The starting design is a nanobody set against the antitermination protein NusB from an unclassified Chloroflexota bacterium. Every structure and binding verdict here comes from computation, not experiment. Residues are numbered sequentially along each chain, not by an antibody scheme.

Target: MGKTLRNPGRVKFQATIIDAGSGGAYVEFPFNTEELFSTTGRVPVRVSFEGVPYRGSMVRMGSERHILIVLKEIRAKIQKTFGDEIEIVVELDEQPREIVLADDIQEELEKNAIAQAAFLKLAYSHQREYVLWIEAAKKDETRRRRIEKMITKLLNADT

Starting nanobody: QVQLQESGGGLVQAGGSLRLSCAASGSISSDDPMGWYRQAPGKQREFVAISYGTFTAYAGSVKGRFTISRDNAKNTVYLQMNSLEPEDTAVYYCNVDLGSDRYWGQGTQVTVSA

In silico complex, binder last:
């Protein structure tokens, strides 16, 4: 991942909520991300949609423009919908994407250096998928078994 | 590093269907945007579809005929192409966006004969 994104500071603009179909919505980012952020790819951002915070990414759709998804929950909070113009503030999100592990998960990974190394190499979202699956367990026995299954999967993937 | 491998292209009569697959090596999740683009001879590469979390979107020319889907367990994105027209003839490229860089597959040829 060689490139460091440029931080242009706060970027404020107005944009119209567009219907993406299937219940989704987005706005177009009206500026050139290569000029502002030194990338044509995904830009991790903290966003304010009329004061309602969102943390996510601007993503490229098509050849020219990045978009920001406007979640249904956010549209409900700001009482706006398709065709409405909204005020948006975007900032580069420079926080590292790290998952916070419950103590038992952390302890079991620390006991198993190969599994721990494999876990740390996973993308944030894959780490999060494991953690959410483990934490969804209702019983302690099920939770323990899911941690053990994760360790086994990590050890097998490394070979 | 991520490597992308497309498959499923070929020759089909107008009105037919094809399903493209793109398998990714490395760790990819639903939070990593993946998409399909296409390039006809002498034309610029154009957007076809994107999948990003639960969000999907399509180019107007393919909306209603094409469906993007993902199998995150297999690190694979699909493009189901129905009601194909000769104008859909192109090399189809998969991509994934991992932040400062976007990764592309080698492409798969789709040819739709009248």
């Amino acid at each position: 991942m060689g490139k460091t994104l440029r931080n242009p500071g706060r970027v404020k603009f107005q944009a119209t909520i567009i219907d993406a179909g299937s219940g989704g919505a987005y706005v177009e980012f009206p500026f050139n991300t290569e000029e502002l952020f030194s990338t044509t790819g995904r830009v991790p951002v903290r966003v304010s949609f009329e004061g309602v915070p969102y943390r996510g990414s601007m993503v490229r759709m098509g050849s020219e423009r990045h978009i920001l998804i406007v979640l249904k929950e956010i549209r409900a909070k700001i009482q706006k919908t398709f065709g409405d113009e909204i005020e948006i503030v975007v900032e580069l999100d420079e926080q590292p994407r790290e998952i916070v592990l419950a103590d038992d998960i952390q302890e079991e990974l620390e006991k198993n250096a190969i599994a721990q190394a494999a876990f740390l190499k996973l993308a944030y979202s894959h780490q999060r998928e494991y953690v959410l699956w483990i934490e969804a367990a209702k019983k302690d026995e099920t939770r323990r078994r899911r941690i053990e299954k994760m360790i086994t999967k990590l050890l097998n993937a490394d070979t | 590093q991520v490597q992308l491998q497309e498959s499923g292209g070929g020759l089909v009569q107008a009105g037919g269907s094809l399903r493209l697959s793109c398998a990714a090596s490395g760790s990819i999740s639903s939070d990593d945007p993946m998409g399909w683009y296409r390039q006809a001879p002498g034309k610029q590469r154009e957007f076809v579809a994107i999948s990003y979390g639960t969000f999907t979107a399509y180019a107007g020319s393919v909306k209603g005929r094409f469906t993007i889907s993902r199998d995150n367990a297999k690190n694979t994105v699909y493009l189901q192409m129905n009601s194909l027209e000769p104008e859909d003839t192109a090399v189809y490229y998969c991509n994934v966006d991992l932040g400062s860089d976007r990764y592309w597959g080698q492409g798969t040829q789709v040819t739709v004969s009248a």

The binder's CDR1 lies against target R42, V59, R97, S125 and H126. Its CDR2 covers a largely nonpolar patch including target Y26, V59, M61, I67 and I69, while CDR3 meets target G41, R42 and R60. Framework residues rest on target M61 and G62. Each design mutates the baseline, the best design so far.

## Design 1

Binder I50, in CDR2, packs against target M61. What does I50->V do?

Result: The modelled interaction gets much weaker, and no reliable pose emerges. Valine is only one carbon smaller, so a close fit here probably matters.

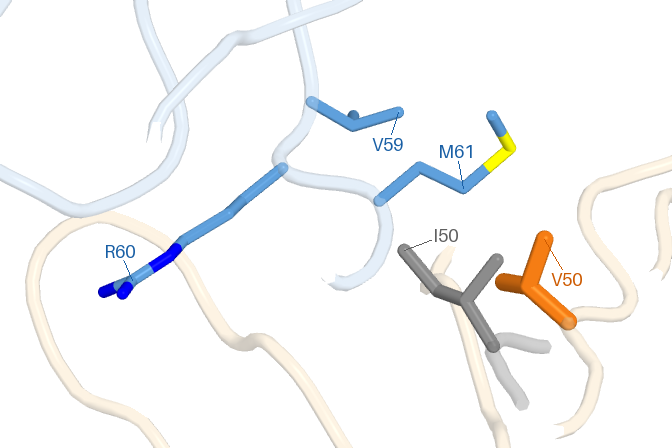
I50->V near target V59, R60 and M61, with the old side chain gray, the new one orange and target residues blue. These views use one predicted model apiece and draw its polar contacts as dashes; the text follows the consensus of the predictions, so the two can differ.

## Design 2

In CDR2, G53 has no steady contact and A57 grazes target M61. How do G53->Q and A57->G fare together?

Result: The design is more likely to bind, by the model, and becomes the baseline. Q53 hydrogen-bonds to target Y54, and binder F55 gains target M61, though a few contacts elsewhere go. The new bond may help, but neither mutation is tested alone.

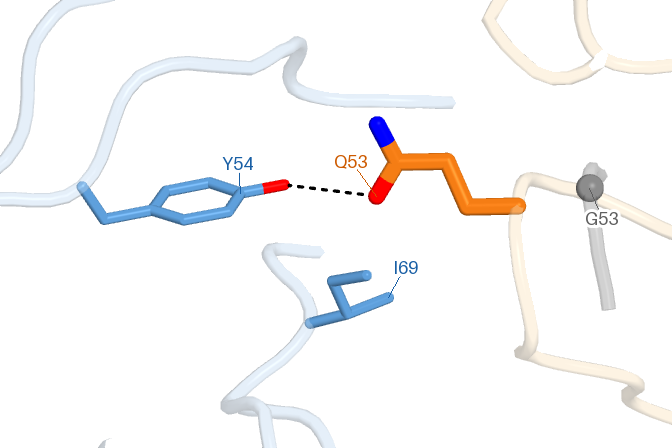
G53->Q with target Y54 and I69.

## Design 3

The CDR2 ring of F55 lies against target A20, Y26, M61, I67 and I69. What follows from F55->D?

Result: The modelled interaction weakens sharply, with no dependable pose. Burying a charge among these nonpolar groups is probably costly.

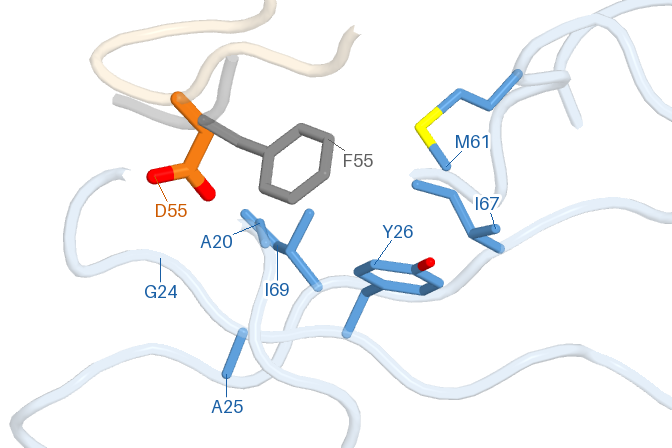
F55->D laid onto the earlier pose, with target A20, Y26, M61, I67 and I69.

## Design 4

What about F55->L, against the same patch?

Result: The modelled interaction is about unchanged, so F55 stays. The pose shifts and L55 touches only target I69, but binder D31 gains contacts, including a salt bridge to target R42. These may offset the lost packing.

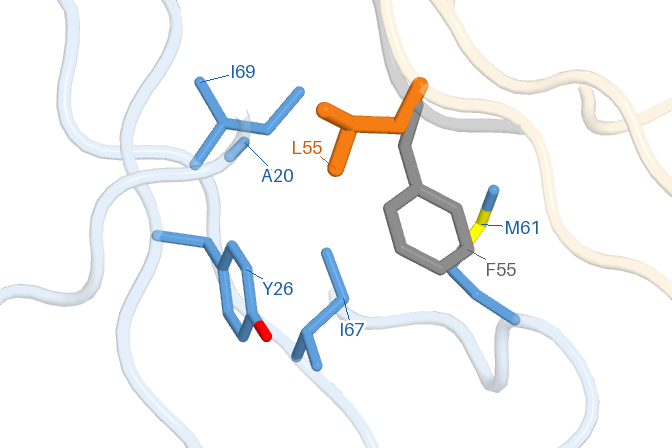
F55->L, the old binder laid onto the new pose, with target Y26, M61 and I69.

## Design 5

S30, in CDR1, just brushes target R128. What does S30->E bring?

Result: The model finds binding about as likely, and the baseline stands. E30 makes no steady contact, so its charge apparently finds no partner.

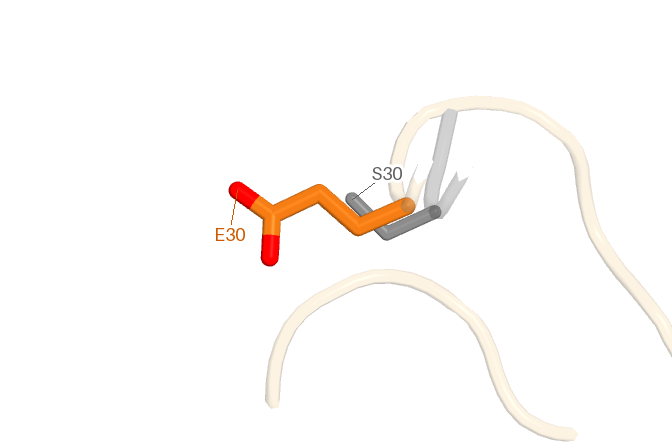
S30->E, with no target residue close enough to draw.

## Design 6

S100, in CDR3, lightly touches target M1, G2 and K3. What if S30->E is paired with S100->D?

Result: The modelled interaction holds about level, and neither is kept. E30 remains unengaged, and D100 only skims target M1 and K3, forming no salt bridge.

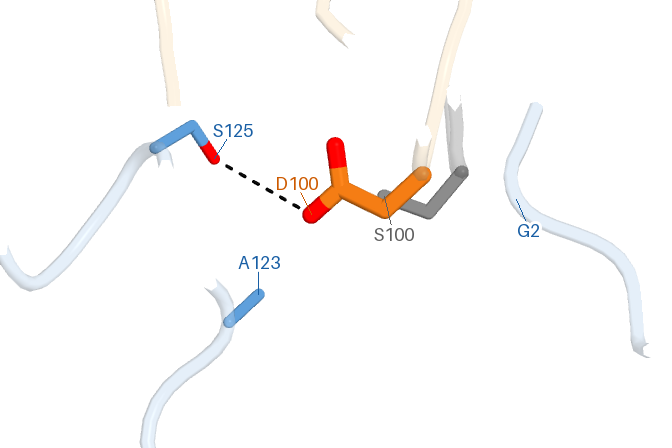
S100->D, the old binder laid onto the new pose, with target G2, A123 and S125.

## Design 7

D97, in CDR3, packs against target G41 and R42 and hydrogen-bonds with R42. What happens with D97->Y?

Result: The modelled interaction gets stronger, giving a new baseline. Y97 keeps the packing and reaches target V59, while binder G99 now hydrogen-bonds to target R42. The broad ring's coverage plausibly outweighs the lost polar contacts, including binder D32's salt bridge to that arginine.

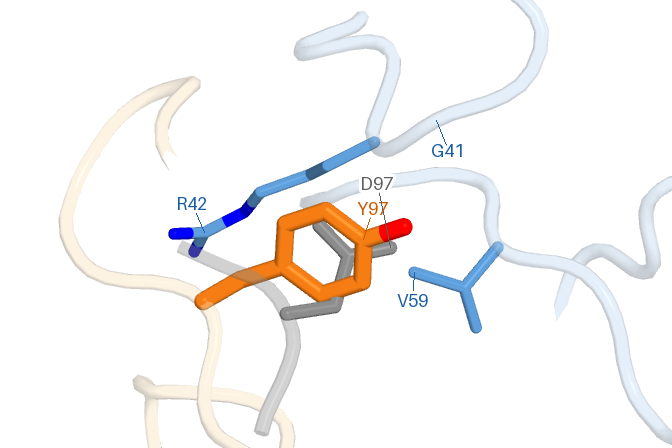
D97->Y with target G41, R42 and V59.

## Design 8

In CDR3, G99 bonds through its backbone to target R42, and S100 now bonds to the backbone of target K3. How do G99->S and S100->T compare?

Result: Predicted binding stays about the same, and the baseline holds. S99 retains the backbone bond, which needs no particular side chain. T100 trades its bond for packing on target L5, perhaps an even exchange.

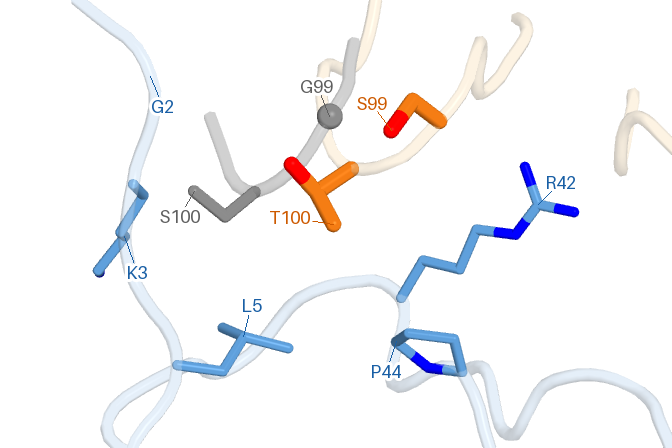
G99->S and S100->T with target K3, L5 and R42.

## Design 9

What does S100->Y do in place of that serine bonded to target K3?

Result: There is little change in the modelled interaction, so serine stays. Y100 packs against target L5 and P44 instead. This position seems to tolerate varied side chains.

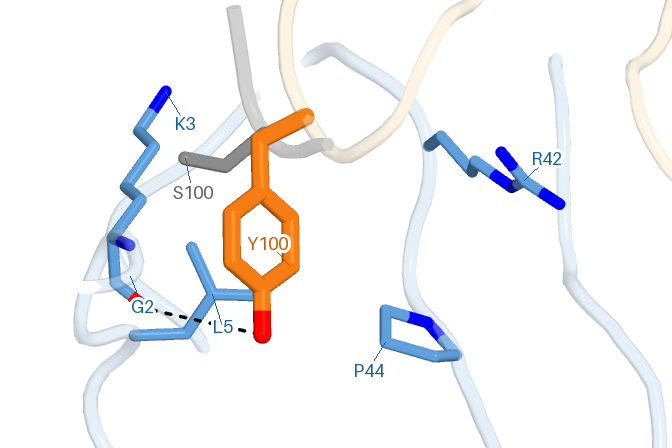
S100->Y with target K3, L5 and P44.

## Design 10

Y52, in CDR2, hydrogen-bonds to the backbone of target S57 and packs against target S57 and I69. What comes of Y52->G?

Result: The design is far less likely to bind, by the model, and has no trustworthy pose. Glycine removes both ring and hydroxyl and may loosen the loop.

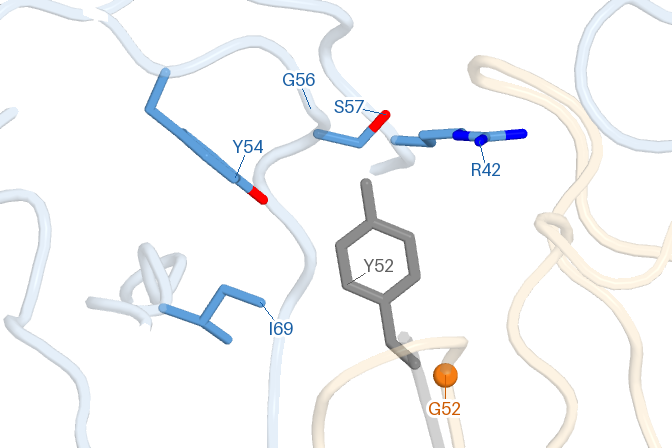
Y52->G laid onto the earlier pose, with target S57 and I69.

## Design 11

Binder Y52 contacts target S57 and I69, while binder Y97 covers target G41, R42 and V59. How do Y52->F and Y97->R fare?

Result: The modelled interaction is much weaker, without a convincing pose. F52 lacks the hydroxyl, and the new arginine may repel target R42. Either could be responsible.

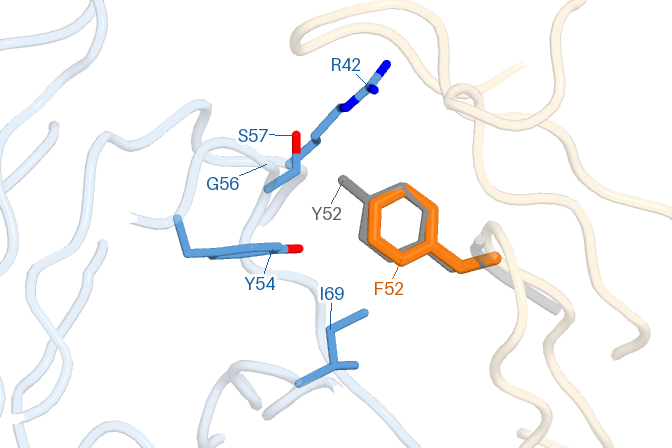
Y52->F laid onto the earlier pose, with target R42, S57 and I69.

## Design 12

In CDR2, T54 grazes target L71, and F55's patch now includes target G24 and A25. What do T54->S and F55->I do?

Result: Binding becomes far less likely, by the model. The pose shifts, I55 misses target Y26 and I67, and binder Q53 loses its bond to target Y54. Branched isoleucine may fit poorly, but leucine was tolerated despite less packing, and T54->S may contribute.

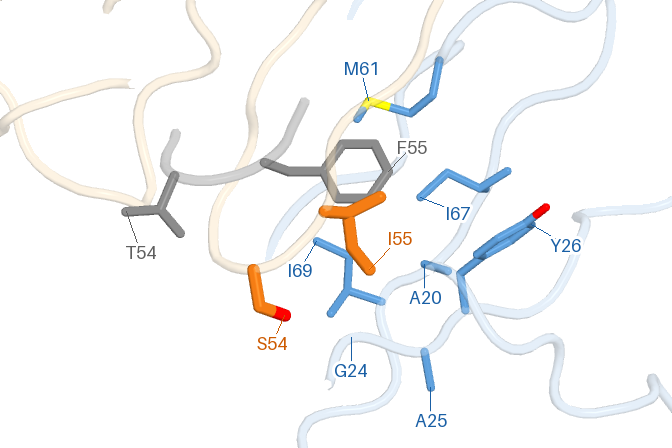
T54->S and F55->I with target Y26, M61, I67 and I69.

## Design 13

Return to the binder's tyrosines, Y52 at target S57 and Y97 at target R42 and V59. What about Y52->F with Y97->L?

Result: The modelled interaction gets far weaker. F52 packs against target V59 and I69 but loses the S57 bond, and L97 falls short of V59. Both losses may count, and this pairing cannot separate them.

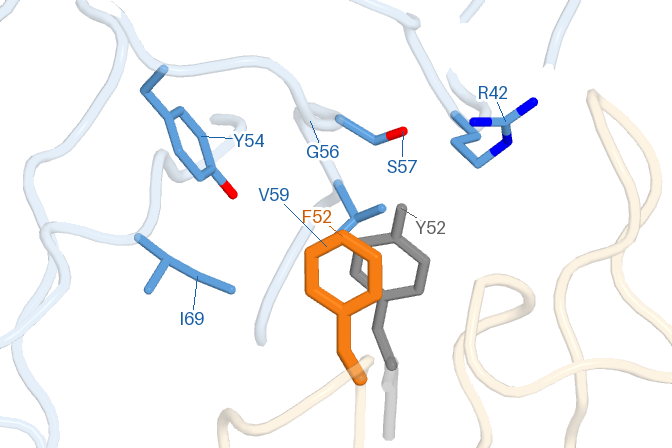
Y52->F with target S57, V59 and I69.

## Design 14

Binder Y52 bonds to target S57, and binder G57 barely reaches target M61. What follows from Y52->I and G57->S?

Result: By the model, this design is much less likely to bind. The pose moves, I52 touches only target I69, and the new serine packs on target M61. Losing the tyrosine's bond is a plausible cause, though G57->S may share responsibility.

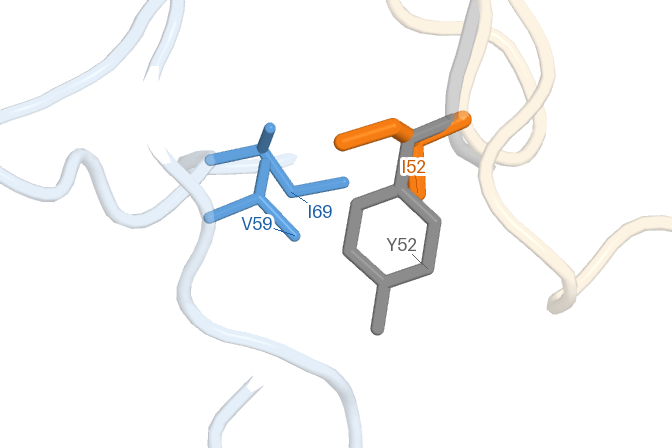
Y52->I, the old binder laid onto the new pose, with target V59 and I69.

## Design 15

Binder Y97 spans target G41, R42 and V59. What does Y97->N do alone?

Result: The modelled interaction weakens greatly. N97 only skims target T40, G41 and R42, and binder P33 and I50 lose some packing. The ring apparently supports its neighbours as well as covering the target.

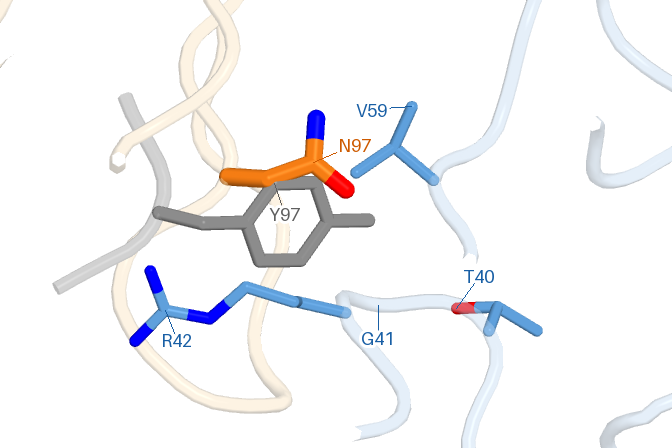
Y97->N with target T40, G41, R42 and V59.

## Design 16

S29, in CDR1, has no steady contact in the baseline. How does S29->H fare?

Result: The modelled interaction gets weaker, so serine stays. H29 merely brushes target R128, and the contacts do not explain the decline.

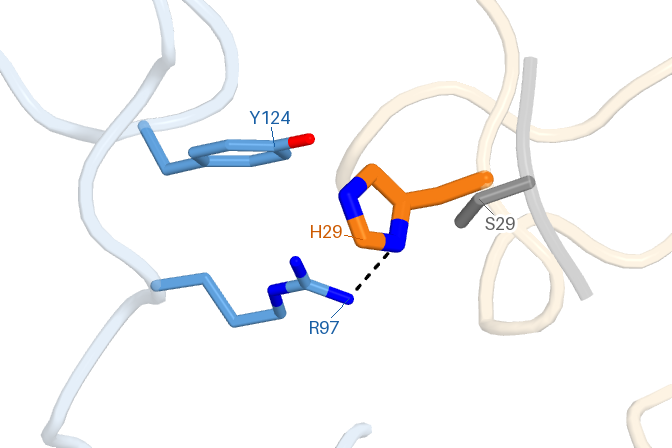
S29->H, the old binder laid onto the new pose, with target R97 and Y124.

## What the target wants

The best overall is design 7, carrying G53->Q, A57->G and D97->Y. By the model it is far more likely to bind than the start, though its predicted interface is only moderately confident.

Final nanobody: QVQLQESGGGLVQAGGSLRLSCAASGSISSDDPMGWYRQAPGKQREFVAISYQTFTGYAGSVKGRFTISRDNAKNTVYLQMNSLEPEDTAVYYCNVYLGSDRYWGQGTQVTVSA

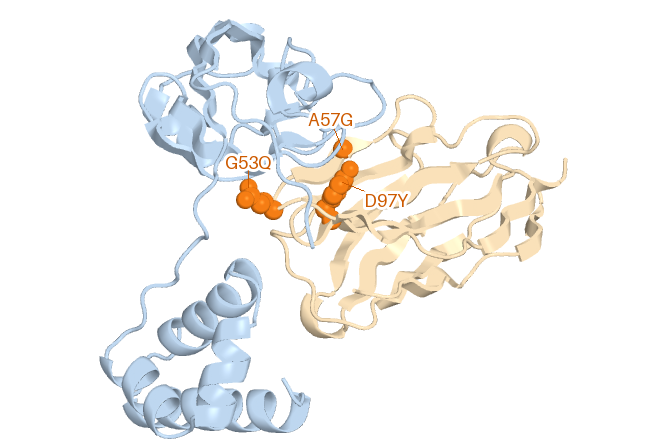
The final complex, target pale blue and binder pale orange, with side chains that differ from the start as orange spheres.

The predictions favor an interface carried by CDR2 and binder position 97. They prefer isoleucine at 50, against target V59 and M61, and tyrosine at 52, packing on target I69 and bonding to the backbone of target S57. Position 55 suits a large nonpolar side chain: phenylalanine covers the patch around target Y26 and I67, while leucine does about as well in a shifted pose. Position 97 favors tyrosine across target G41, R42 and V59. Glutamine at 53, bonded to target Y54, and glycine at 57 are supported as a pair.

The predictions argue against valine at 50, aspartate at 55, asparagine at 97 and histidine at 29, and every design replacing Y52 fares much worse. Binder positions 30, 99 and 100 accept the mutations tried, with no predicted gain.